Engineer: How does a nanobody grip a site that combines a strand's backbone hydrogen-bonding groups with greasy helix and loop side chains? The target is the Pasteurella multocida export chaperone SecB: MKFKIIDQAIISYSFQLSSFKNNDTNEEVTNEGKIIIGVSIPDELSKEENISLITDLELTSPECKLELKMAFHIEKGSIKLNYLKEKEKELLMSFFPYIITTAKNLLSFSNIPVSGMPYLPLDLTQI

The starting nanobody is: QVQLQESGGGLVQAGGSLRLSCAASGRLDSYSIVGWYRQAPGKERELVATINSDGITLYADSVRGRFTIARDNAKNTVYLQMNSLNPEDTAVYYCNAIKFTGGTLTITFYWGQGTQVTVSS

In silico complex, binder last:
């Protein structure tokens, strides 16, 4: 079953170019980046016709950190809370293109200077 | 700790060929997507070619038909065969690997240090 997304919005984001952290960087992986994406499923569903879900993305790389919180509205229909909890992965996969595209755009707007800015190598057509 | 080591770069005349290699530490078949990107001076890094775990390839329009990506899981190596090179192909070429892991959607990506390819006219 595929979830129907009605709309989405950015709740908040933060971008930090690497502060050139001074801890033991000689032993850190300088060639690695990581993206963690999660969805928060509420303890109960509202009586509204749409379900509101919150996602969090955290990108960490040697060059930057990006945090992104988004809201998604999906069509409720006959969806029950326990079904959402069972289908967390399917929810994330439905939201994934929107979250990643938003993150790429935010990284593009945040570059100073453009050369040397960390490149996010994830192309949605390869998922 | 994942390490990607590129080799095979160098100076070549226009119309020539080079084969880049990227040796991966650990098992290459554990990565979801592996490939090559390049960055010319003053330009943004751009995709050249990738191959996923199912063998599905993706090429930039500028290299389609001239470049071929392949992987050899037994040797933990990904290759980029570059034919009919022209000066516009001059760049640092970077190996890249992407892994999807975990119950929460977790994506880890790695870069090599790059290898210079210079195509003279």
């Amino acid at each position: 079953m595929k979830f129907k997304i009605i709309d989405q919005a950015i709740i908040s984001y933060s971008f930090q170019l690497s502060s050139f952290k001074n801890n033991d960087t000689n032993e850190e992986v300088t060639n690695e980046g990581k993206i963690i994406i999660g969805v928060s499923i509420p303890d109960e569903l509202s009586k509204e016709e749409n379900i509101s879900l919150i996602t969090d993305l955290e990108l960490t790389s040697p060059e930057c950190k990006l945090e992104l919180k988004m809201a998604f509205h999906i069509e409720k229909g006959s969806i029950k809370l326990n079904y959402l909890k069972e289908k967390e992965k399917e929810l994330l996969m439905s939201f994934f293109p929107y979250i990643i595209t938003t993150a790429k755009n935010l990284l593009s707007f945040s570059n100073i200077p453009v050369s040397g800015m960390p490149y996010l190598p994830l192309d949605l057509t390869q998922i | 700790q994942v390490q990607l080591q590129e080799s095979g770069g160098g100076l070549v005349q226009a119309g020539g060929s080079l084969r880049l290699s990227c040796a991966a530490s650990g098992r290459l078949d554990s990565y979801s997507i592996v490939g090559w990107y390049r960055q010319a001076p003053g330009k943004e890094r751009e995709l050249v070619a990738t191959i996923n775990s199912d063998g599905i390839t993706l090429y930039a329009d500028s290299v389609r038909g001239r470049f071929t990506i392949a992987r050899d899981n037994a040797k933990n190596t990904v290759y980029l065969q570059m034919n009919s090179l022209n000066p516009e192909d001059t760049a640092v070429y970077y190996c890249n690997a992407i892994k999807f892991t975990g119950g929460t959607l977790t994506i880890t990506f790695y870069w090599g240090q790059g290898t210079q390819v210079t195509v003279s006219s």

Analyst: Its CDR3 pairs with the target strand from Gly33 to Ile37 and reaches target Phe96 on a helix. All structures and mutation effects here are inferred from computer predictions, not measured. Numbering is sequential along each chain, not an antibody scheme, and mutations are always the binder's.

Engineer: The start is our first reference. What is the net effect of I98V/I107F/F109V/Y110T, all in CDR3?

Analyst: A predicted loss in binding. Phe107 adds packing, but Val109 keeps only its backbone bond, giving up target Ile35, Leu59 and Pro121. Val98 also loses Pro121, and Thr110 only grazes target Glu32. The smaller side chains probably leave gaps.

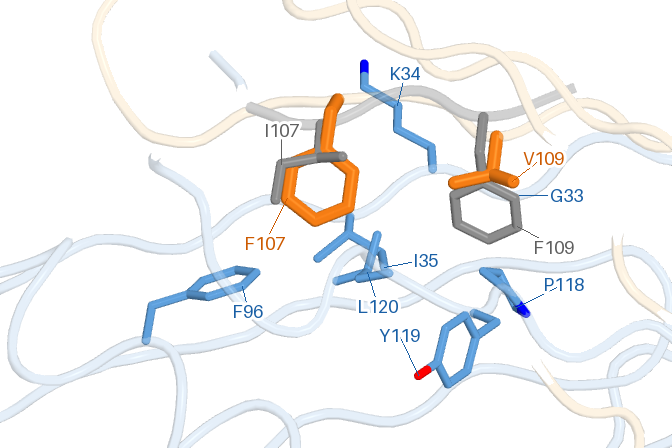
F109V and I107F near target Ile35 and Phe96, with old side chains gray, new ones orange and the target blue. In every panel, a dashed line is a polar contact in that particular model; the text follows the consensus of the predictions, so the two can differ.

Engineer: With I98N/T104D, is binding tightened or loosened?

Analyst: Seemingly neither, as modelled. Asn98 loses target Pro121, and Asp104 sits near the like-charged target Glu88. New hydrogen bonds to target Asn31 and Glu32 may compensate. The reference stays.

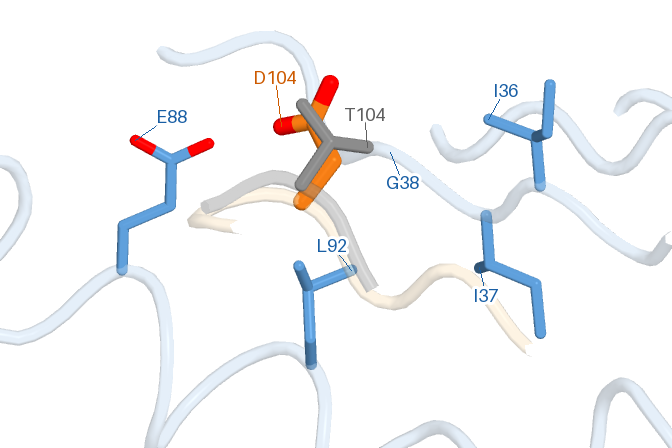
T104D near target Ile37 and Glu88.

Engineer: Suppose we introduce T104S/F109W. What happens?

Analyst: Predicted binding increases, and this becomes the reference. Trp109 keeps the backbone bond to target Gly33 and the packing on Ile35 and Leu59, trading Pro121 for Lys34 and Pro118. Ser104 makes no lasting contact, so the broader ring is the likelier cause, though it isn't isolated.

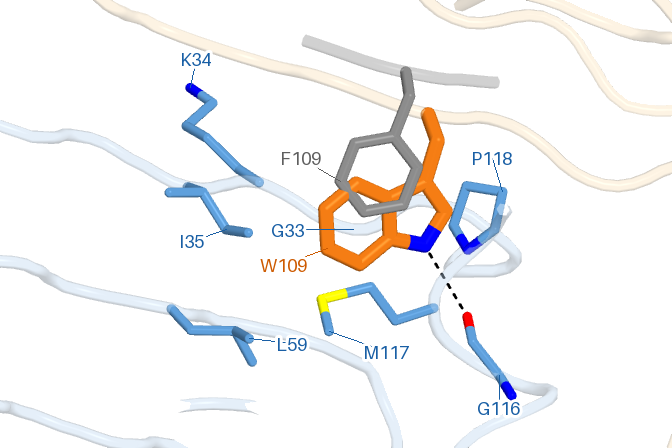
F109W among target Gly33, Lys34, Ile35, Leu59 and Pro118.

Engineer: What is the net effect of N52L/L105G/I107L/Y110S?

Analyst: A large predicted loss. In CDR2, Leu52 cannot replace asparagine's hydrogen bond to target Gln126. Gly105 still pairs with the strand but has no side chain to cover target Leu92, and Ser110 only brushes Glu32. Extra packing by Leu107 doesn't rescue it.

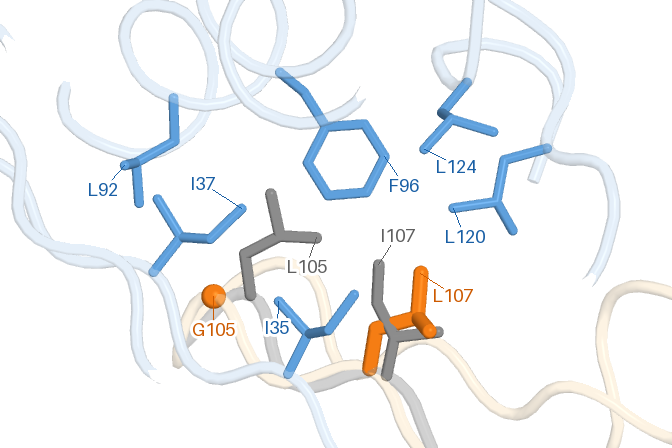
I107L and L105G near target Ile35, Leu92 and Phe96.

Engineer: Does S32V/I107P tighten or loosen binding?

Analyst: It loosens it greatly, by the look of the prediction. Position 32, in CDR1, makes no steady contact either way. Proline lacks an amide hydrogen, which plausibly disrupts strand pairing: the bond from 107 to target Ile35 goes, as does Leu105's to Ile37, and the pose shifts.

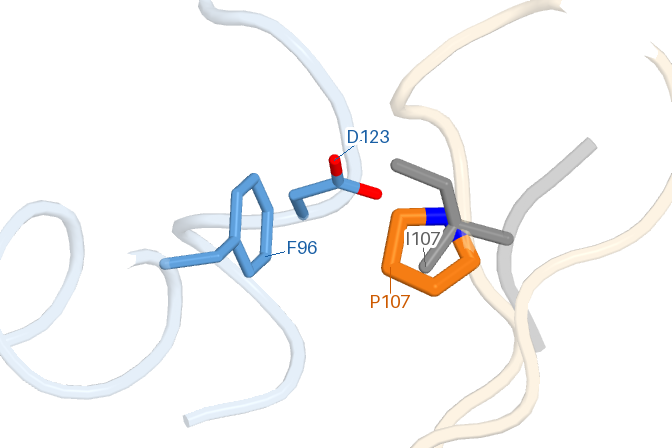
I107P near target Phe96, with the old binder laid onto the new pose.

Engineer: What happens with I33A/I98K/L105E/I107L?

Analyst: Predicted binding decreases, although Lys98 gains a hydrogen bond to target Pro121. Leu107 leaves target Phe96 for Leu122, Glu105 puts a charge against greasy Leu92, and binder Asn52 loses its bond to Gln126. Any of these could contribute.

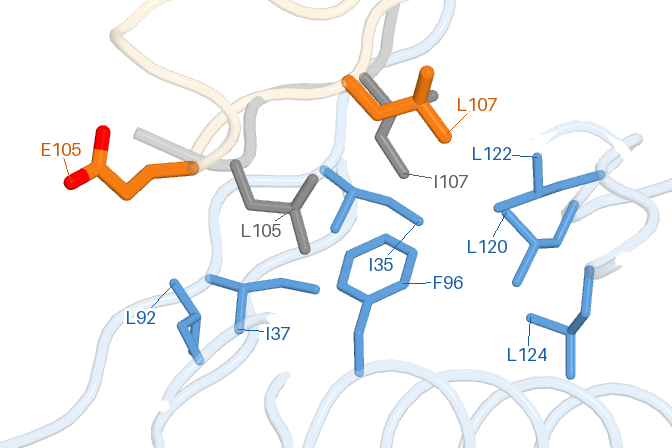
L105E and I107L near target Leu92, Phe96 and Leu122.

Engineer: And the net effect of I33Y/N96E/L105Q/W109I?

Analyst: A computed loss. The pose shifts and the strand pairing slips: Ile109 bonds to target Ile35 instead of Gly33, and Gln105 to Val39 instead of Ile37. Tryptophan's packing on target Leu59 and Pro118 disappears, suggesting that the ring helps set the register.

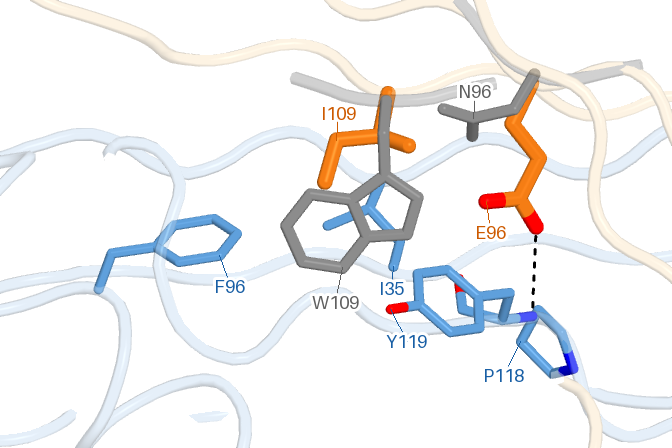
W109I and N96E near target Ile35, Phe96 and Pro118, with the old binder laid onto the new pose.

Engineer: Is binding tighter or looser with I33L/L105F?

Analyst: Apparently neither, in the prediction. Leu33 reaches target Pro121, and Phe105 spreads beyond Leu92 to Ile37, Met93, Phe96 and Leu124. The contacts don't explain why this brings no gain, and the reference stands.

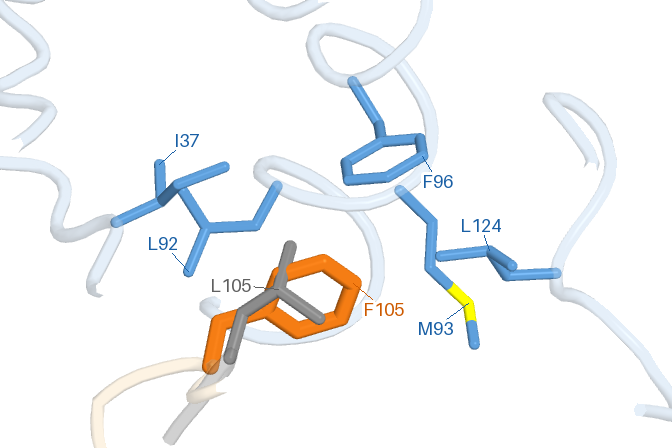
L105F among target Ile37, Leu92, Met93, Phe96 and Leu124.

Engineer: Say we introduce F100N/T106P/W109Y.

Analyst: Expected binding drops sharply. Asn100 still touches target Ile127, but Tyr109 loses Leu59 and Pro118. Pro106 gives up packing on target Lys34, and neighbouring Leu105 loses its backbone bond to Ile37, so proline may be distorting the paired strand.

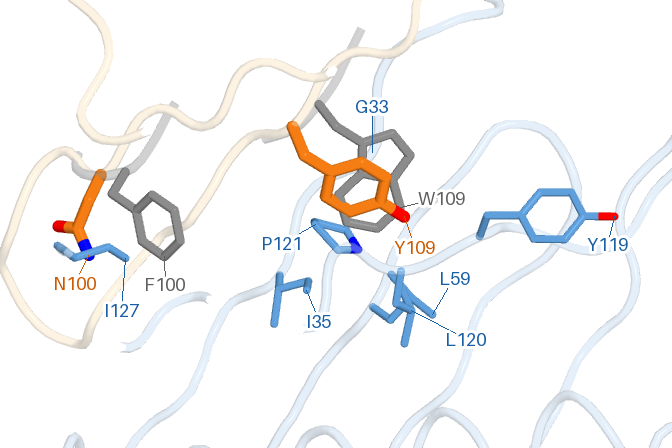
W109Y and F100N near target Ile35, Leu59 and Ile127.

Engineer: What does S32F/L58W/I98T/I107L do overall?

Analyst: It gives a predicted loss. Neither new aromatic, Phe32 in CDR1 or Trp58 in CDR2, finds a steady partner. Leu107 packs on target Ile35 instead of Phe96, and binder Asn52 again loses its bond to Gln126.

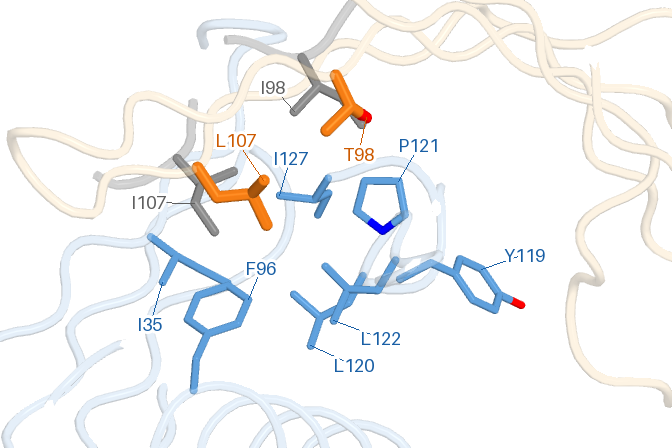
I107L and I98T near target Ile35, Phe96 and Pro121.

Engineer: Does S32Y/L58Y/N96P tighten or loosen it?

Analyst: It looks far looser in the model. These positions had no steady contacts, and Tyr58 now only skims target Gln126. Binder Leu105 loses target Leu92, but that hardly explains the size. Proline at the base of CDR3 may disturb the loop's support.

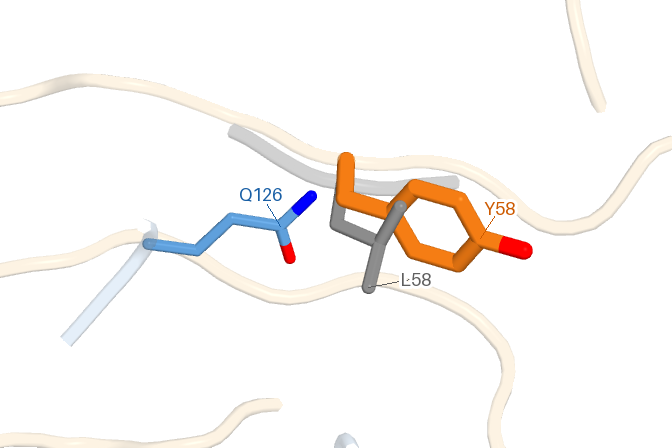
L58Y near target Gln126, with the old binder laid onto the new pose.

Engineer: What happens with L58Y/I107L?

Analyst: Predicted binding decreases. Tyr58 again skims target Gln126, while Leu107 keeps its backbone bond and packs on Ile35 and Phe96, so the contacts offer no explanation. Isoleucine's beta branching may suit a strand better, but I107L never appears alone.

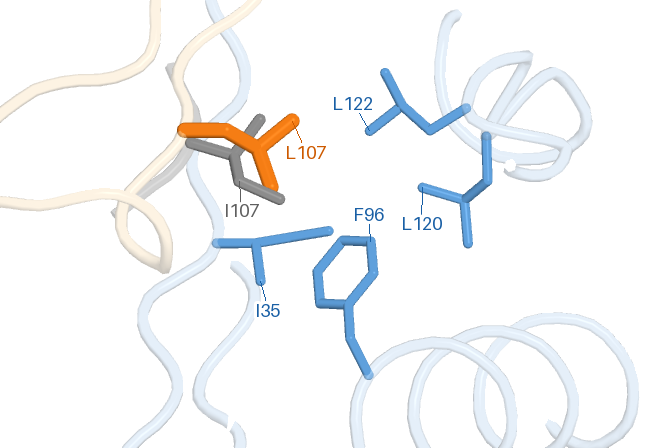
I107L near target Ile35 and Phe96.

Engineer: What is the net effect of S32T/F100Y?

Analyst: A modelled loss. Thr32 has no steady partner, like the serine before it. In CDR3, Phe100 packs on target Ile127 and Tyr100 doesn't, perhaps because the added hydroxyl fits poorly there.

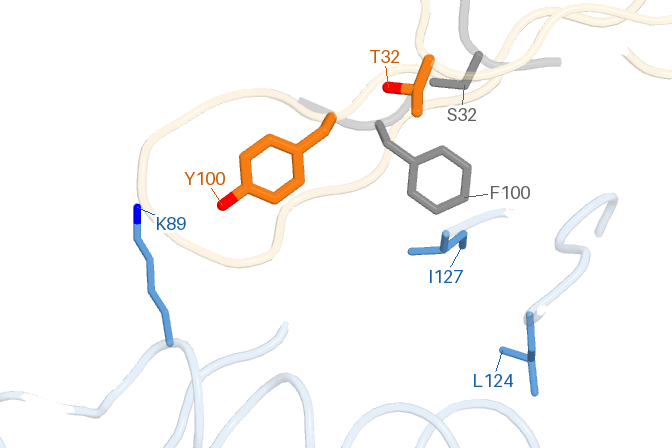
F100Y and S32T, with target Lys89, Leu124 and Ile127.

Engineer: With S104T/L105F/T108N, tighter or looser?

Analyst: Tighter, by the look of the prediction, giving a new reference. Phe105 keeps its backbone bond and covers target Ile37, Leu92, Met93 and Phe96. Thr104, the original residue, and Asn108 touch only lightly. The ring suits this hydrophobic patch, but it brought no gain alongside I33L, so it can't take sole credit.

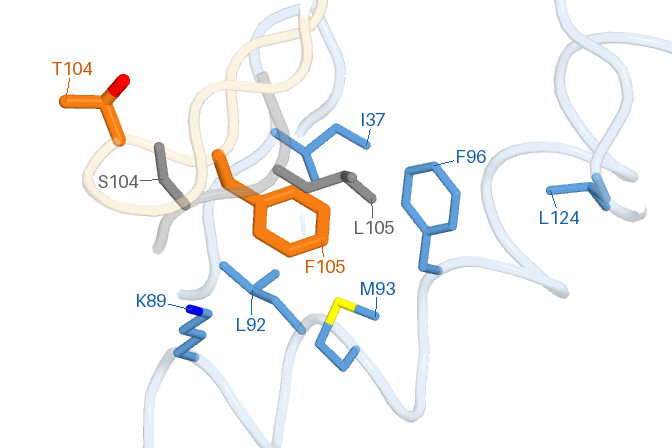
L105F and S104T near target Ile37, Leu92, Met93 and Phe96.

Engineer: Suppose we introduce F100H/T106S/I107P/Y110R.

Analyst: Predicted binding falls steeply, despite a salt bridge from Arg110 to target Glu32. His100 and Pro107 both lose target Phe96, and Ser106 loses Lys34. Pro107 retains a backbone bond to Ile35, yet the pose shifts and framework bonds to target Ser115 and Gly116 vanish.

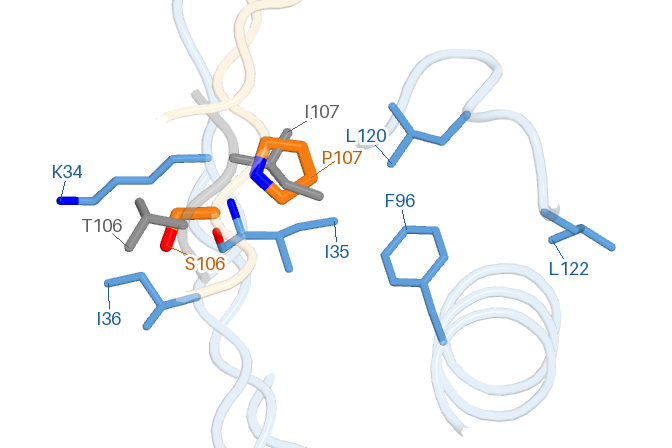
I107P and T106S near target Lys34, Ile35 and Phe96.

Engineer: What is the net effect of S32N/N52T/T101N/G102R?

Analyst: A predicted gain, and the reference moves here. Where glycine only grazed the target, Arg102 in CDR3 hydrogen-bonds to the backbone of target Leu124 and Ile127. Asn32 also packs on Ile127, while Thr52 gives up the Gln126 bond and Asn101 has no steady contact. Anchoring the target's tail probably helps, though the pose shifts too, so credit is uncertain.

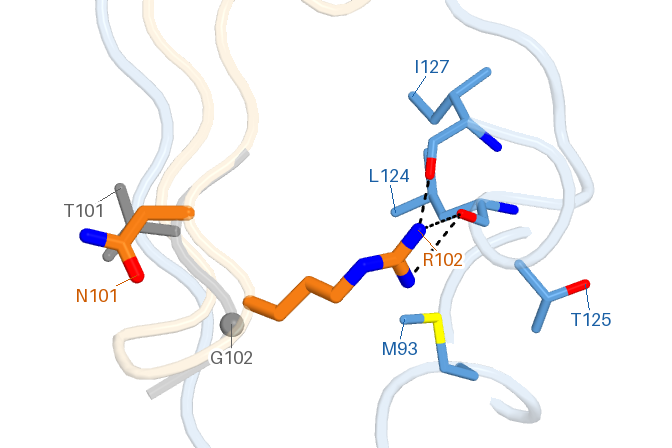
G102R and T101N near target Leu124, Thr125 and Ile127.

Engineer: Does I33P/L58D/F100G tighten or loosen binding?

Analyst: It loosens it greatly, as computed. Ile33 had packed on target Pro121 and Ile127, Leu58 on Tyr119, and Phe100 on Met93, Leu124 and Ile127. None of the replacements holds a contact, probably leaving that hydrophobic surface poorly covered.

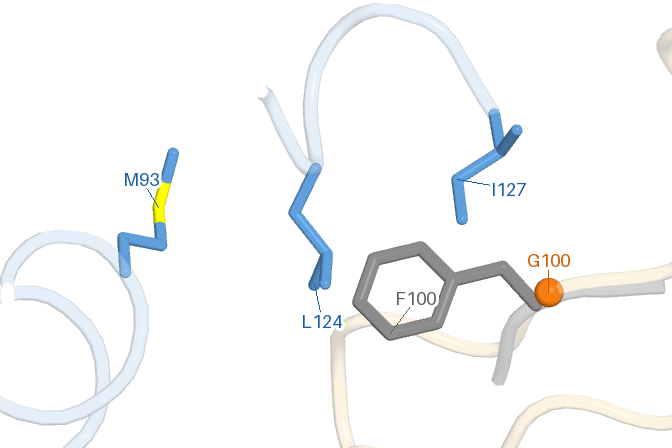
F100G near target Met93, Leu124 and Ile127.

Engineer: Which design comes out best?

Analyst: The one carrying S32N/N52T/T101N/G102R/L105F/T108N/F109W, predicted to bind far better than the start, with a confidently modelled interface: QVQLQESGGGLVQAGGSLRLSCAASGRLDSYNIVGWYRQAPGKERELVATITSDGITLYADSVRGRFTIARDNAKNTVYLQMNSLNPEDTAVYYCNAIKFNRGTFTINWYWGQGTQVTVSS

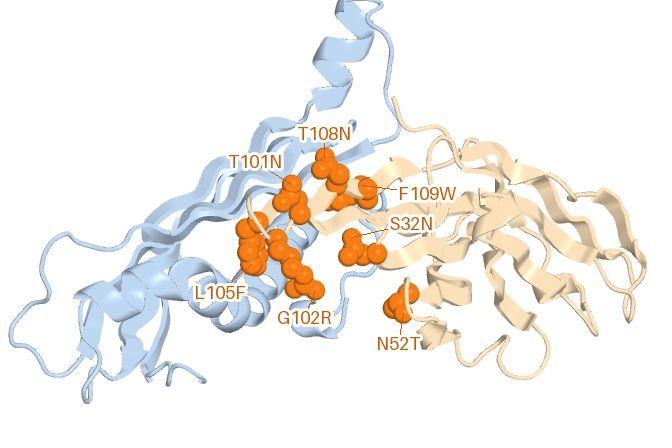
The final complex, with the target pale blue, the binder pale orange and side chains that differ from the start as orange spheres.

Engineer: So what does this target want?

Analyst: The predictions favor a CDR3 strand whose positions 105, 107, 109 and 111 pair through the backbone with target Ile37, Ile35, Gly33 and Asn31. Its side chains are best large and hydrophobic: Phe105 against target Leu92 and Met93, Ile107 against Phe96, and Trp109 against Leu59 and Pro118. Binder Phe100, Ile33 and Leu58 cover the hydrophobic residues toward the target's C-terminus, while Arg102 donates hydrogen bonds to that tail's backbone.

The predictions disfavor mutants with proline in the pairing strand or at the base of CDR3, smaller residues at 100 or 109, leucine at 107, or aromatics at 32 and 58. These mutations all come in groups, so each preference is an inference, and extra contacts alone don't ensure better predicted binding.